The target is 4a-hydroxytetrahydrobiopterin dehydratase from Alicyclobacillus, or possibly one domain of it. The binding site is a largely helical, acidic surface formed by stretches near both ends of the chain. The binder is a nanobody.

Target sequence: MDTPVIEEVLQEWLQEHRDWSRQDKRIRKRFRFKTFPESIQFVNQVAEIAEEHNHHPFIQIDFRVVTLELTSWHARGITVLDLQLADKYDALVED

Starting nanobody: QVQLVESGGGLVQPGGSLRLSCAASGFTSDNVIMAWFRQAPGKEREGVSWLNIRRGSTTYVDSVKDRFTISRHNANNTVYLQMNMLKPEDTAIYYCAAFEFPRPGPFTLLLVYWGQGTQVTVSS

Structure prediction before any mutation:
Amino acid sequence: MDTPVIEEVLQEWLQEHRDWSRQDKRIRKRFRFKTFPESIQFVNQVAEIAEEHNHHPFIQIDFRVVTLELTSWHARGITVLDLQLADKYDALVED
Amino acid sequence: QVQLVESGGGLVQPGGSLRLSCAASGFTSDNVIMAWFRQAPGKEREGVSWLNIRRGSTTYVDSVKDRFTISRHNANNTVYLQMNMLKPEDTAIYYCAAFEFPRPGPFTLLLVYWGQGTQVTVSS
């Protein structure tokens, strides 16, 4: 899991997760909330998952919008772990 | 419940051939990519060849193109890697991997499975 994911897996994942976008070696998604406290609650949930896996996203908080960006520095690219963590972050807001 | 079992590794002289097998079972969908990876001593694990079960497409990295062929068995989920014209630089532990998307849509989970690996050694 310490190497970049094979390209076909990444492309299939992106086709299934259209709200995530790829920029070079990173994946990114914006999460929109009704209130600022809800956005902070989401960030706290993200932090718990990130601590559990010892792998942390870039987190940007613009009021009620949280942007997550994932990559693996040690692998110099997007890994399976990045995709699996993105899945877990999506599950936090699943309808 | 998903299990991947590799076999077929061994010692072979340069220019020889080996056929690796990966017996796979337990998938819940047909949206699966089956792949062979290898890891040579002191190197990172790298993808070698993969087969998209749903689409039927096959892919090879440049270093093995025209020498290796990935295929699947008609009757079961066994995937093969036929390795011809083997070179000393092909020496590695070869791993079978599967990448499964068990349901369609934005909340599917990427599931990943690995075999235990099989040693391939190419030397005189």

Every structure and binding effect here comes from computation, and none has been measured. Residues are numbered sequentially along each chain, without an antibody numbering scheme. All swaps are in the binder, and each mutant is made from and compared with the template, the best design so far.

## Mutant 1: I33L

Q: Binder I33, in CDR1, rests against target E8 and V9. What does I33L do to predicted affinity?

A: It lowers it sharply, and the binder can no longer be placed reliably. Leucine matches isoleucine in size but branches farther from the backbone, so shape probably matters here.

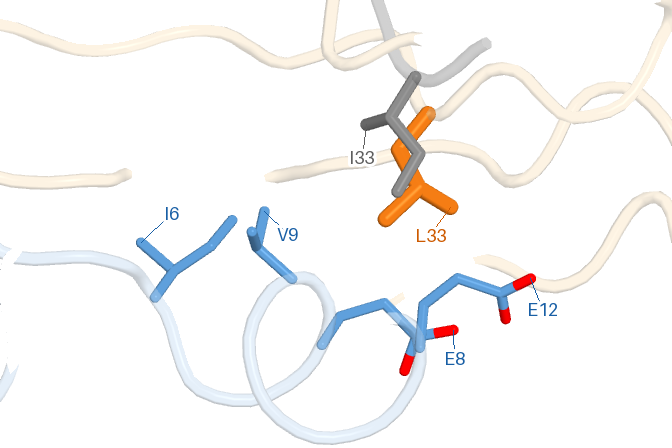
I33L near target I6, E8, V9 and E12, with the old side chain gray, the new one orange and target residues blue. Here and below, any dashes link polar atoms that lie close in one sampled model; the text follows the consensus of the predictions, so the two can differ.

## Mutant 2: I33F/S57R

Q: Binder I33 meets target E8 and V9, while S57 in CDR2 only grazes E8. Does I33F/S57R gain or lose predicted affinity?

A: It loses a great deal, and no trustworthy binding mode emerges. A phenyl ring may be too bulky at 33, though this mutant cannot separate the swaps.

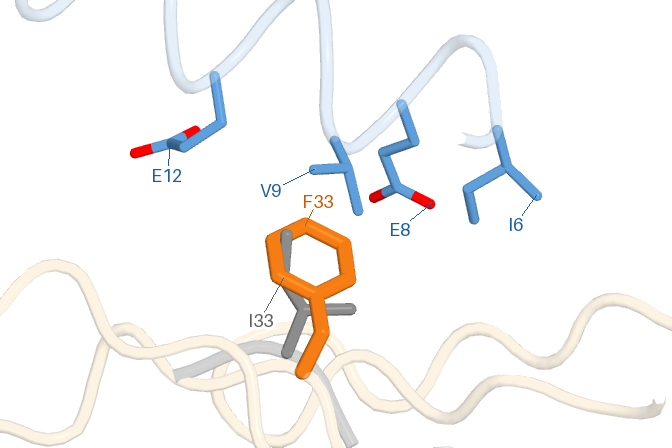
I33F beside target I6, E8, V9 and E12.

## Mutant 3: R55S

Q: Binder R55, in CDR2, forms a salt bridge with target E12 and a hydrogen bond with Q15. Is R55S a better, worse or equivalent binder?

A: Worse, by prediction. Serine makes no lasting contact, presumably because it has neither the reach nor the charge of arginine.

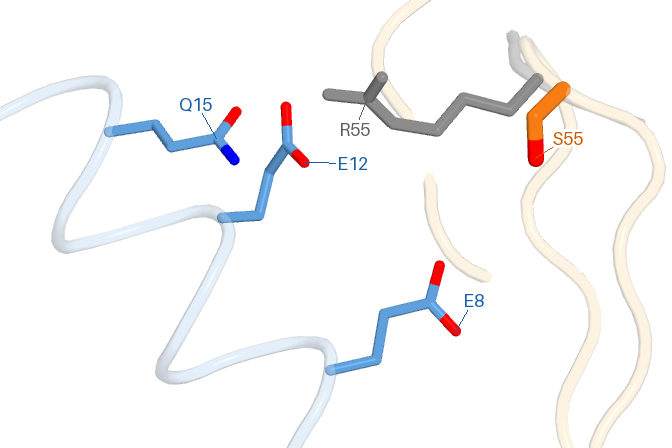
R55S with target E8, E12 and Q15.

## Mutant 4: F107R/V112L

Q: In the binder's CDR3, F107 lies against target D90 and E94, and V112 against V80. What does F107R/V112L do to predicted affinity?

A: Nothing meaningful. R107 merely brushes target D90, E94 and D95. L112 keeps V80 and reaches T3, which binder W114 now touches too. The swaps could both be neutral, or they could cancel.

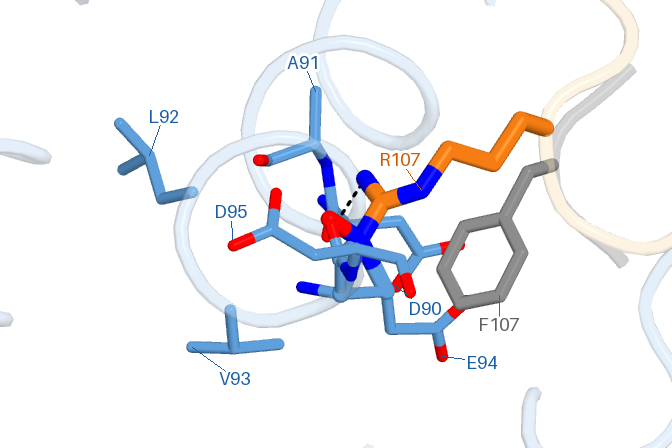
F107R beside the target stretch from D90 to D95.

## Mutant 5: F101Q

Q: Binder F101, in CDR3, leans on target E12 and W13. Does F101Q gain or lose affinity?

A: It is predicted to lose affinity. Glutamine still touches W13 and hydrogen-bonds to the backbone of E12, but binder N31 loses its hydrogen bond to E12. A flexible amide is probably a poor substitute for a nonpolar ring beside tryptophan.

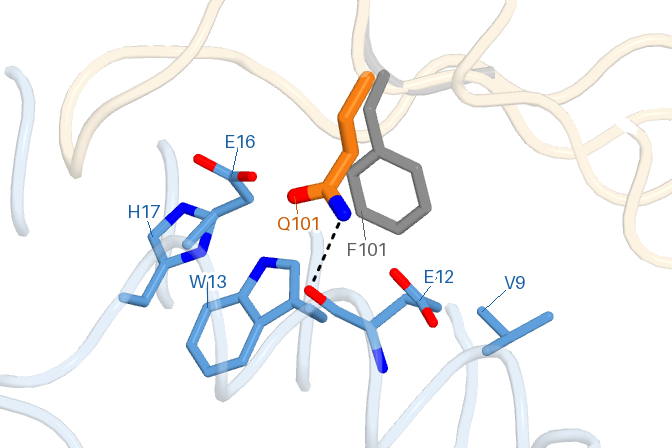
F101Q among target V9, E12, W13, E16 and H17.

## Mutant 6: L110I

Q: Binder L110, in CDR3, nestles against target V9 and L83, with backbone hydrogen bonds to Q84 and D87. Evaluate L110I: better, worse or equivalent?

A: Equivalent in the model. Isoleucine keeps L83 and the Q84 bond but gives up V9 and the D87 bond. Binder F37 picks up target T3 and binder F99 picks up I6, which may compensate. The spot seems to accept either branched hydrocarbon of this size.

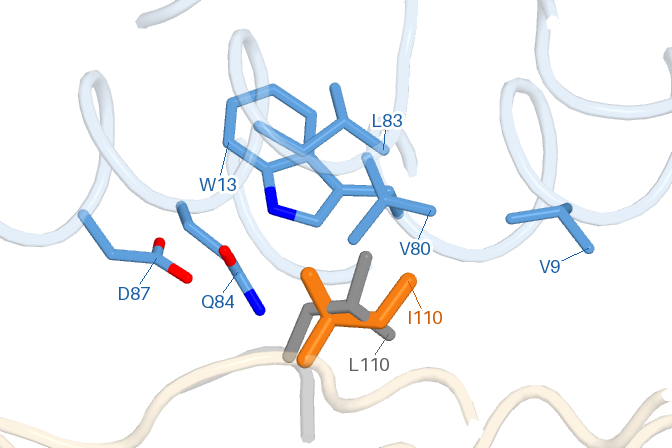
L110I among target V9, W13, V80, L83, Q84 and D87.

## Mutant 7: I33T

Q: What does I33T do to predicted affinity, given binder I33's contacts with target E8 and V9?

A: It lowers it greatly, leaving the binder's placement uncertain. Threonine branches like isoleucine but is smaller and polar. Alongside the leucine result, this suggests that position 33 needs both isoleucine's shape and its nonpolar bulk.

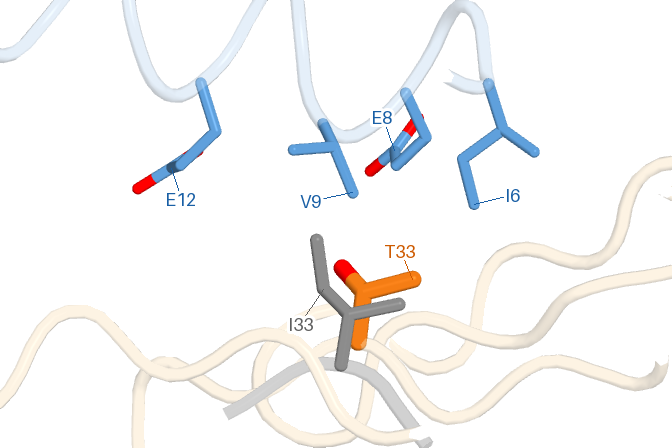
I33T near target I6, E8, V9 and E12.

## Mutant 8: F107R

Q: Binder F107 sets its ring against target D90 and E94. Does F107R alone gain or lose affinity?

A: It gains predicted affinity and becomes the template. R107 lies along target A91 and E94, and binder T108 adds a hydrogen bond to E16. No salt bridge appears at 107, but a positive charge plausibly suits these acidic surroundings. By inference, V112L offset this benefit in mutant 4.

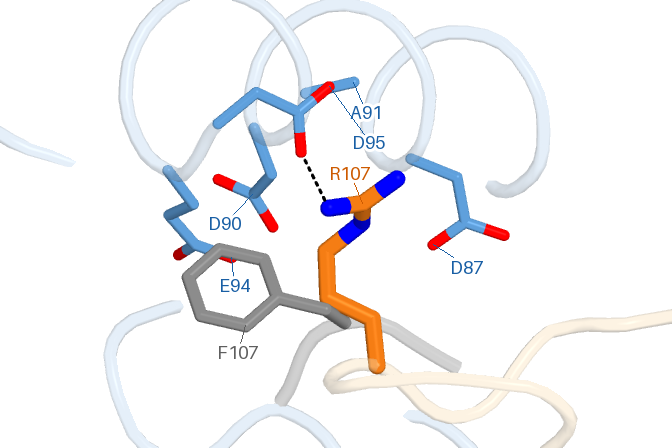
F107R with target D87, D90, A91, E94 and D95.

## Mutant 9: V112T

Q: Binder V112 makes a nonpolar contact with target V80. Is V112T better, worse or equivalent?

A: It is computed to be a much worse binder. Threonine still touches V80, and binder G105 gains a backbone hydrogen bond to target E16. However, binder F101 loses target V9, and T108 loses its hydrogen bond to E16. A hydroxyl facing a nonpolar valine may be costly and unsettle the loop.

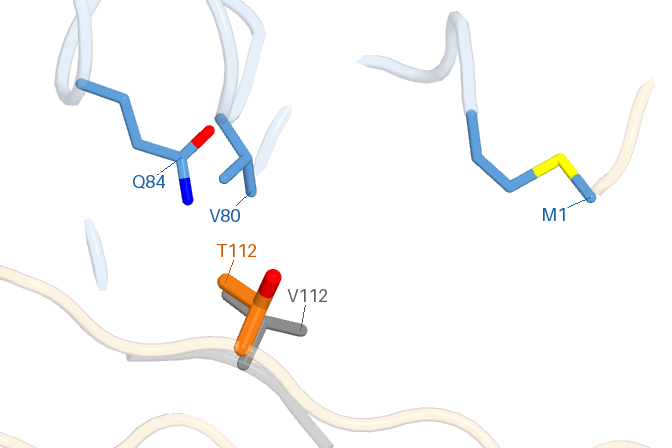
V112T near target M1, V80 and Q84.

## Mutant 10: F101Y

Q: In this template, binder F101 touches target V9, E12 and W13. What does F101Y do to affinity?

A: The prediction drops steeply. Tyrosine keeps E12 and W13 but not V9. Binder N31 loses its hydrogen bond to E12, and T108 lets go of E16. There may be no room for the hydroxyl, and both glutamine and tyrosine point to a dislike of polar groups here.

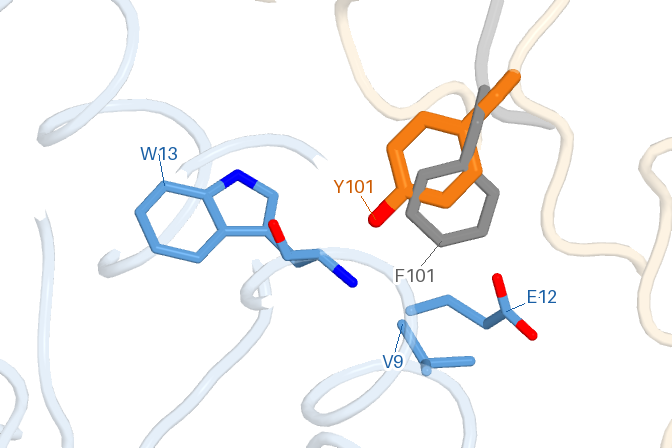
F101Y against target V9, E12 and W13.

## Mutant 11: N52H

Q: Binder N52, in CDR2, sits against target E8 and hydrogen-bonds to it. Does N52H gain or lose affinity?

A: It loses affinity in the model. Histidine only skims E8 and E12. Its larger ring probably cannot place a hydrogen-bond donor where the compact amide does.

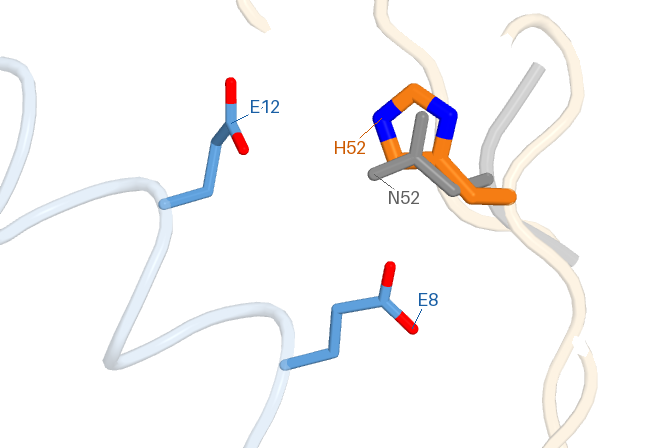
N52H near target E8 and E12.

## Mutant 12: L109I

Q: Binder L109, in CDR3, has only a glancing contact with target D87 in this template. Evaluate L109I: better, worse or equivalent?

A: It is a better predicted binder and becomes the template, carrying F107R with it. Isoleucine settles against D87, binder P106 reaches target E94, and R107 forms a salt bridge with D90. Branching next to the backbone may steady this part of the loop.

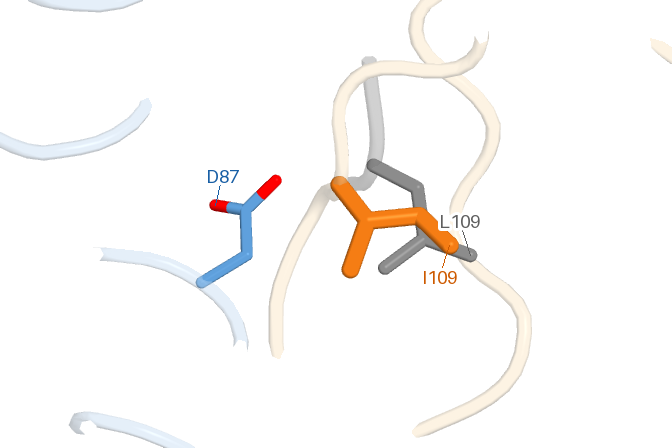
L109I beside target D87.

## Mutant 13: S57R

Q: Binder S57 hardly reaches target E8. What does S57R alone do to affinity?

A: Predicted affinity holds steady, so the template stays. Arginine lies against E8 and forms a salt bridge with it. Binder N31 shifts its hydrogen bond from target E12 to E16, and I33 and N52 pick up E12. Meanwhile, binder F101 loses V9 and P106 loses E94, so the gains and losses may balance.

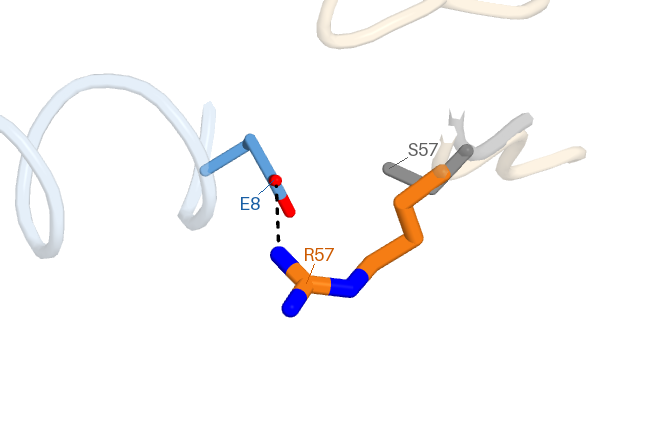
S57R beside target E8.

## Mutant 14: L110Q

Q: Binder L110 now touches target V9, L83 and Q84, with backbone hydrogen bonds to Q84 and D87. Does L110Q gain or lose affinity?

A: A large loss is predicted. Glutamine holds no stable contact, while neighbouring binder L111 moves against V80 and L83, and P106 leaves E94. The nonpolar patch seems to reject the amide, forcing the loop to rearrange.

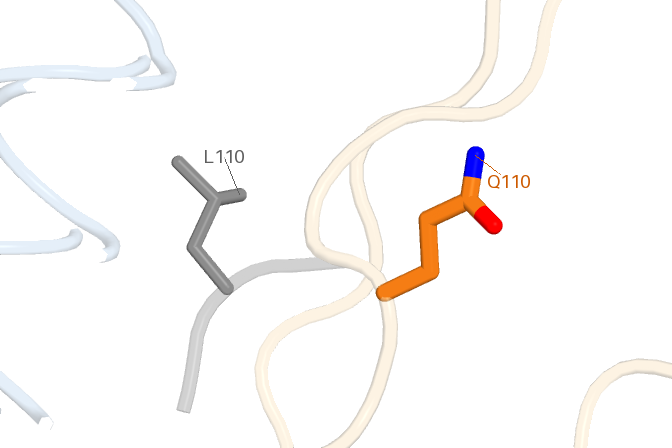
L110Q, with the old binder overlaid on the new pose and no target residue near enough to draw.

## Mutant 15: R107E

Q: Binder R107 forms salt bridges with target D19 and D90, though it also lies near the like-charged K29. Is R107E better, worse or equivalent?

A: Far worse, by prediction. Glutamate has no persistent contact, probably because the target's acids repel it. Binder R54 gains a salt bridge with E12, but P106 loses E94 and T108 loses its hydrogen bond to E16.

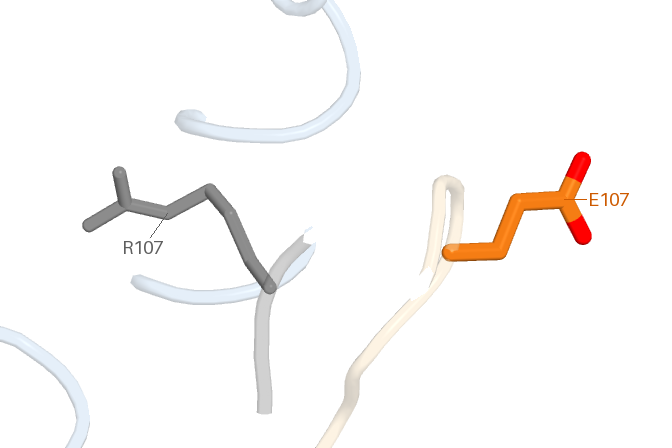
R107E, with the old binder superimposed on the new pose and no target residue within drawing range.

## Mutant 16: S57R/P104V

Q: Binder S57 grazes target E8, and P104 in CDR3 has no regular contact with the target. What does S57R/P104V do to predicted affinity?

A: It raises it, and both swaps enter the template. R57 forms a salt bridge with E8, and binder R54 pairs with target E12 and E16. Binder R107 moves away from D19 and K29, and P106 leaves E94. Since S57R alone changes little, P104V seems to matter, by itself or in combination. V104 has no lasting contact to explain this, though removing proline may let the loop relax.

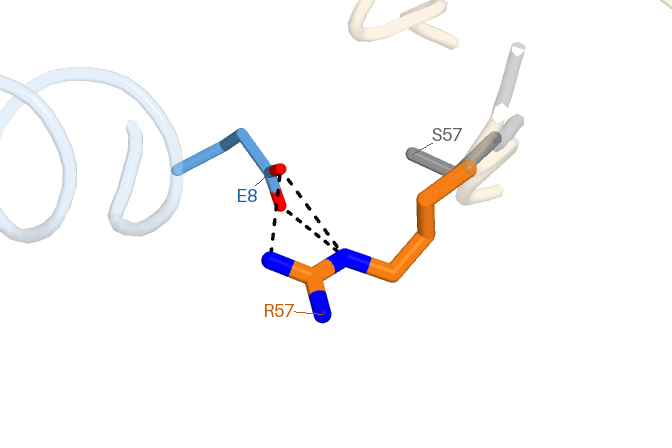
S57R with target E8.

## Mutant 17: L110Y

Q: Binder L110 still meets target V9, L83 and Q84, its backbone bonded to Q84 and D87. Does L110Y gain or lose affinity?

A: It loses heavily in the prediction. Tyrosine keeps V9, L83 and the backbone bonds and also reaches W13 and V80, while binder R55 loses its hydrogen bond to Q15. These contacts hardly explain so large a drop. The ring may crowd a space sized for leucine or isoleucine.

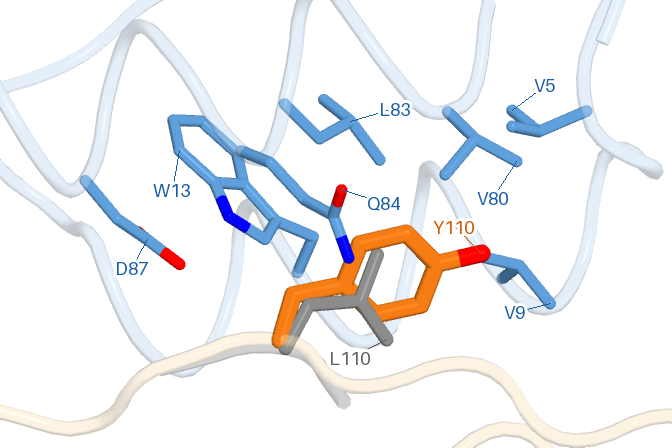
L110Y among target V5, V9, W13, V80, L83, Q84 and D87.

## Mutant 18: R107H/L110F

Q: Binder R107 now lies along target D90 and A91, and L110 occupies the patch at V9, L83 and Q84. Evaluate R107H/L110F: better, worse or equivalent?

A: It is expected to bind much worse. H107 touches E94 instead. F110 spreads onto W13 and V80 but loses the backbone bond to Q84, while binder F101 loses V9 and I109 loses D87. Reduced positive charge at 107 and crowding at 110 are both plausible causes, and neither is isolated.

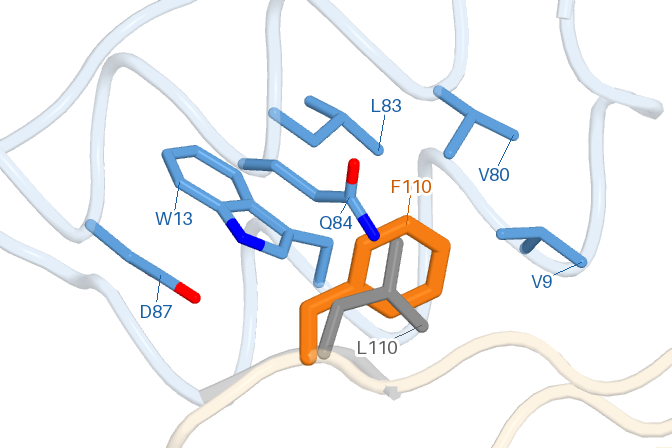
L110F among target V9, W13, V80, L83, Q84 and D87.

## Mutant 19: T108S/I109L

Q: Binder T108 touches and hydrogen-bonds to target E16, with a backbone hydrogen bond to H17, and I109 rests on D87. What does T108S/I109L do to affinity?

A: It lowers the predicted affinity. Serine keeps the E16 contact and the H17 bond but not the hydrogen bond to E16. Leucine still meets D87, and binder R103 gains a salt bridge with E16. Both swaps remove a branch next to the backbone, which may loosen the loop. That fits mutant 12, but their separate shares are unknown.

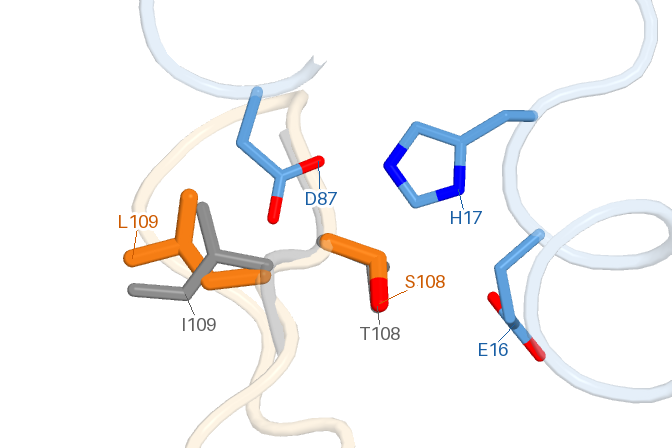
T108S/I109L with target E16, H17 and D87.

## The resulting design

The best design overall is mutant 16, which carries S57R/P104V/F107R/L109I. It is predicted to bind far better than the starting nanobody, and its interface is modelled with confidence.

Final nanobody: QVQLVESGGGLVQPGGSLRLSCAASGFTSDNVIMAWFRQAPGKEREGVSWLNIRRGRTTYVDSVKDRFTISRHNANNTVYLQMNMLKPEDTAIYYCAAFEFPRVGPRTILLVYWGQGTQVTVSS

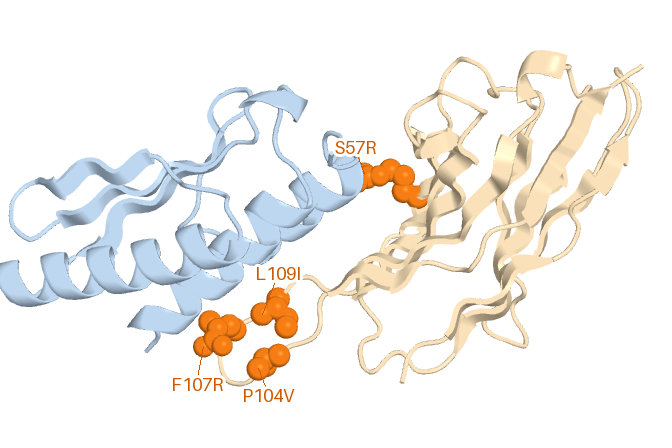
The whole final complex, with the target pale blue, the binder pale orange and the side chains that differ from the start as orange spheres.

## What this target wants

The predictions favor closely fitted nonpolar side chains at the centre of the interface. Binder I33 covers target E8 and V9, F101 meets V9, E12 and W13, L110 sits against V9 and L83, and V112 faces V80. Isoleucine is also tolerated at 110. Binder F37, W50 and F99 add contacts with target I6 and V9, but are untested.

Around this centre, the predictions favor positive charges and hydrogen-bond donors facing the target's acids. Binder N52 serves E8, R55 serves E12 and Q15, and R107 lies by D90. Binder R54 and R57 add salt bridges, although R57 brings no clear gain alone. In CDR3, isoleucine is preferred to leucine at 109, T108 links to target E16 and H17, and valine at 104 is favored in company with R57.

The predictions argue against any tested replacement of I33, polar groups at 101, 110 or 112, aromatic rings at 110, histidine at 52, serine at 55 and a negative charge at 107. On this target, a side chain's fit and chemistry appear to matter more than how widely it touches.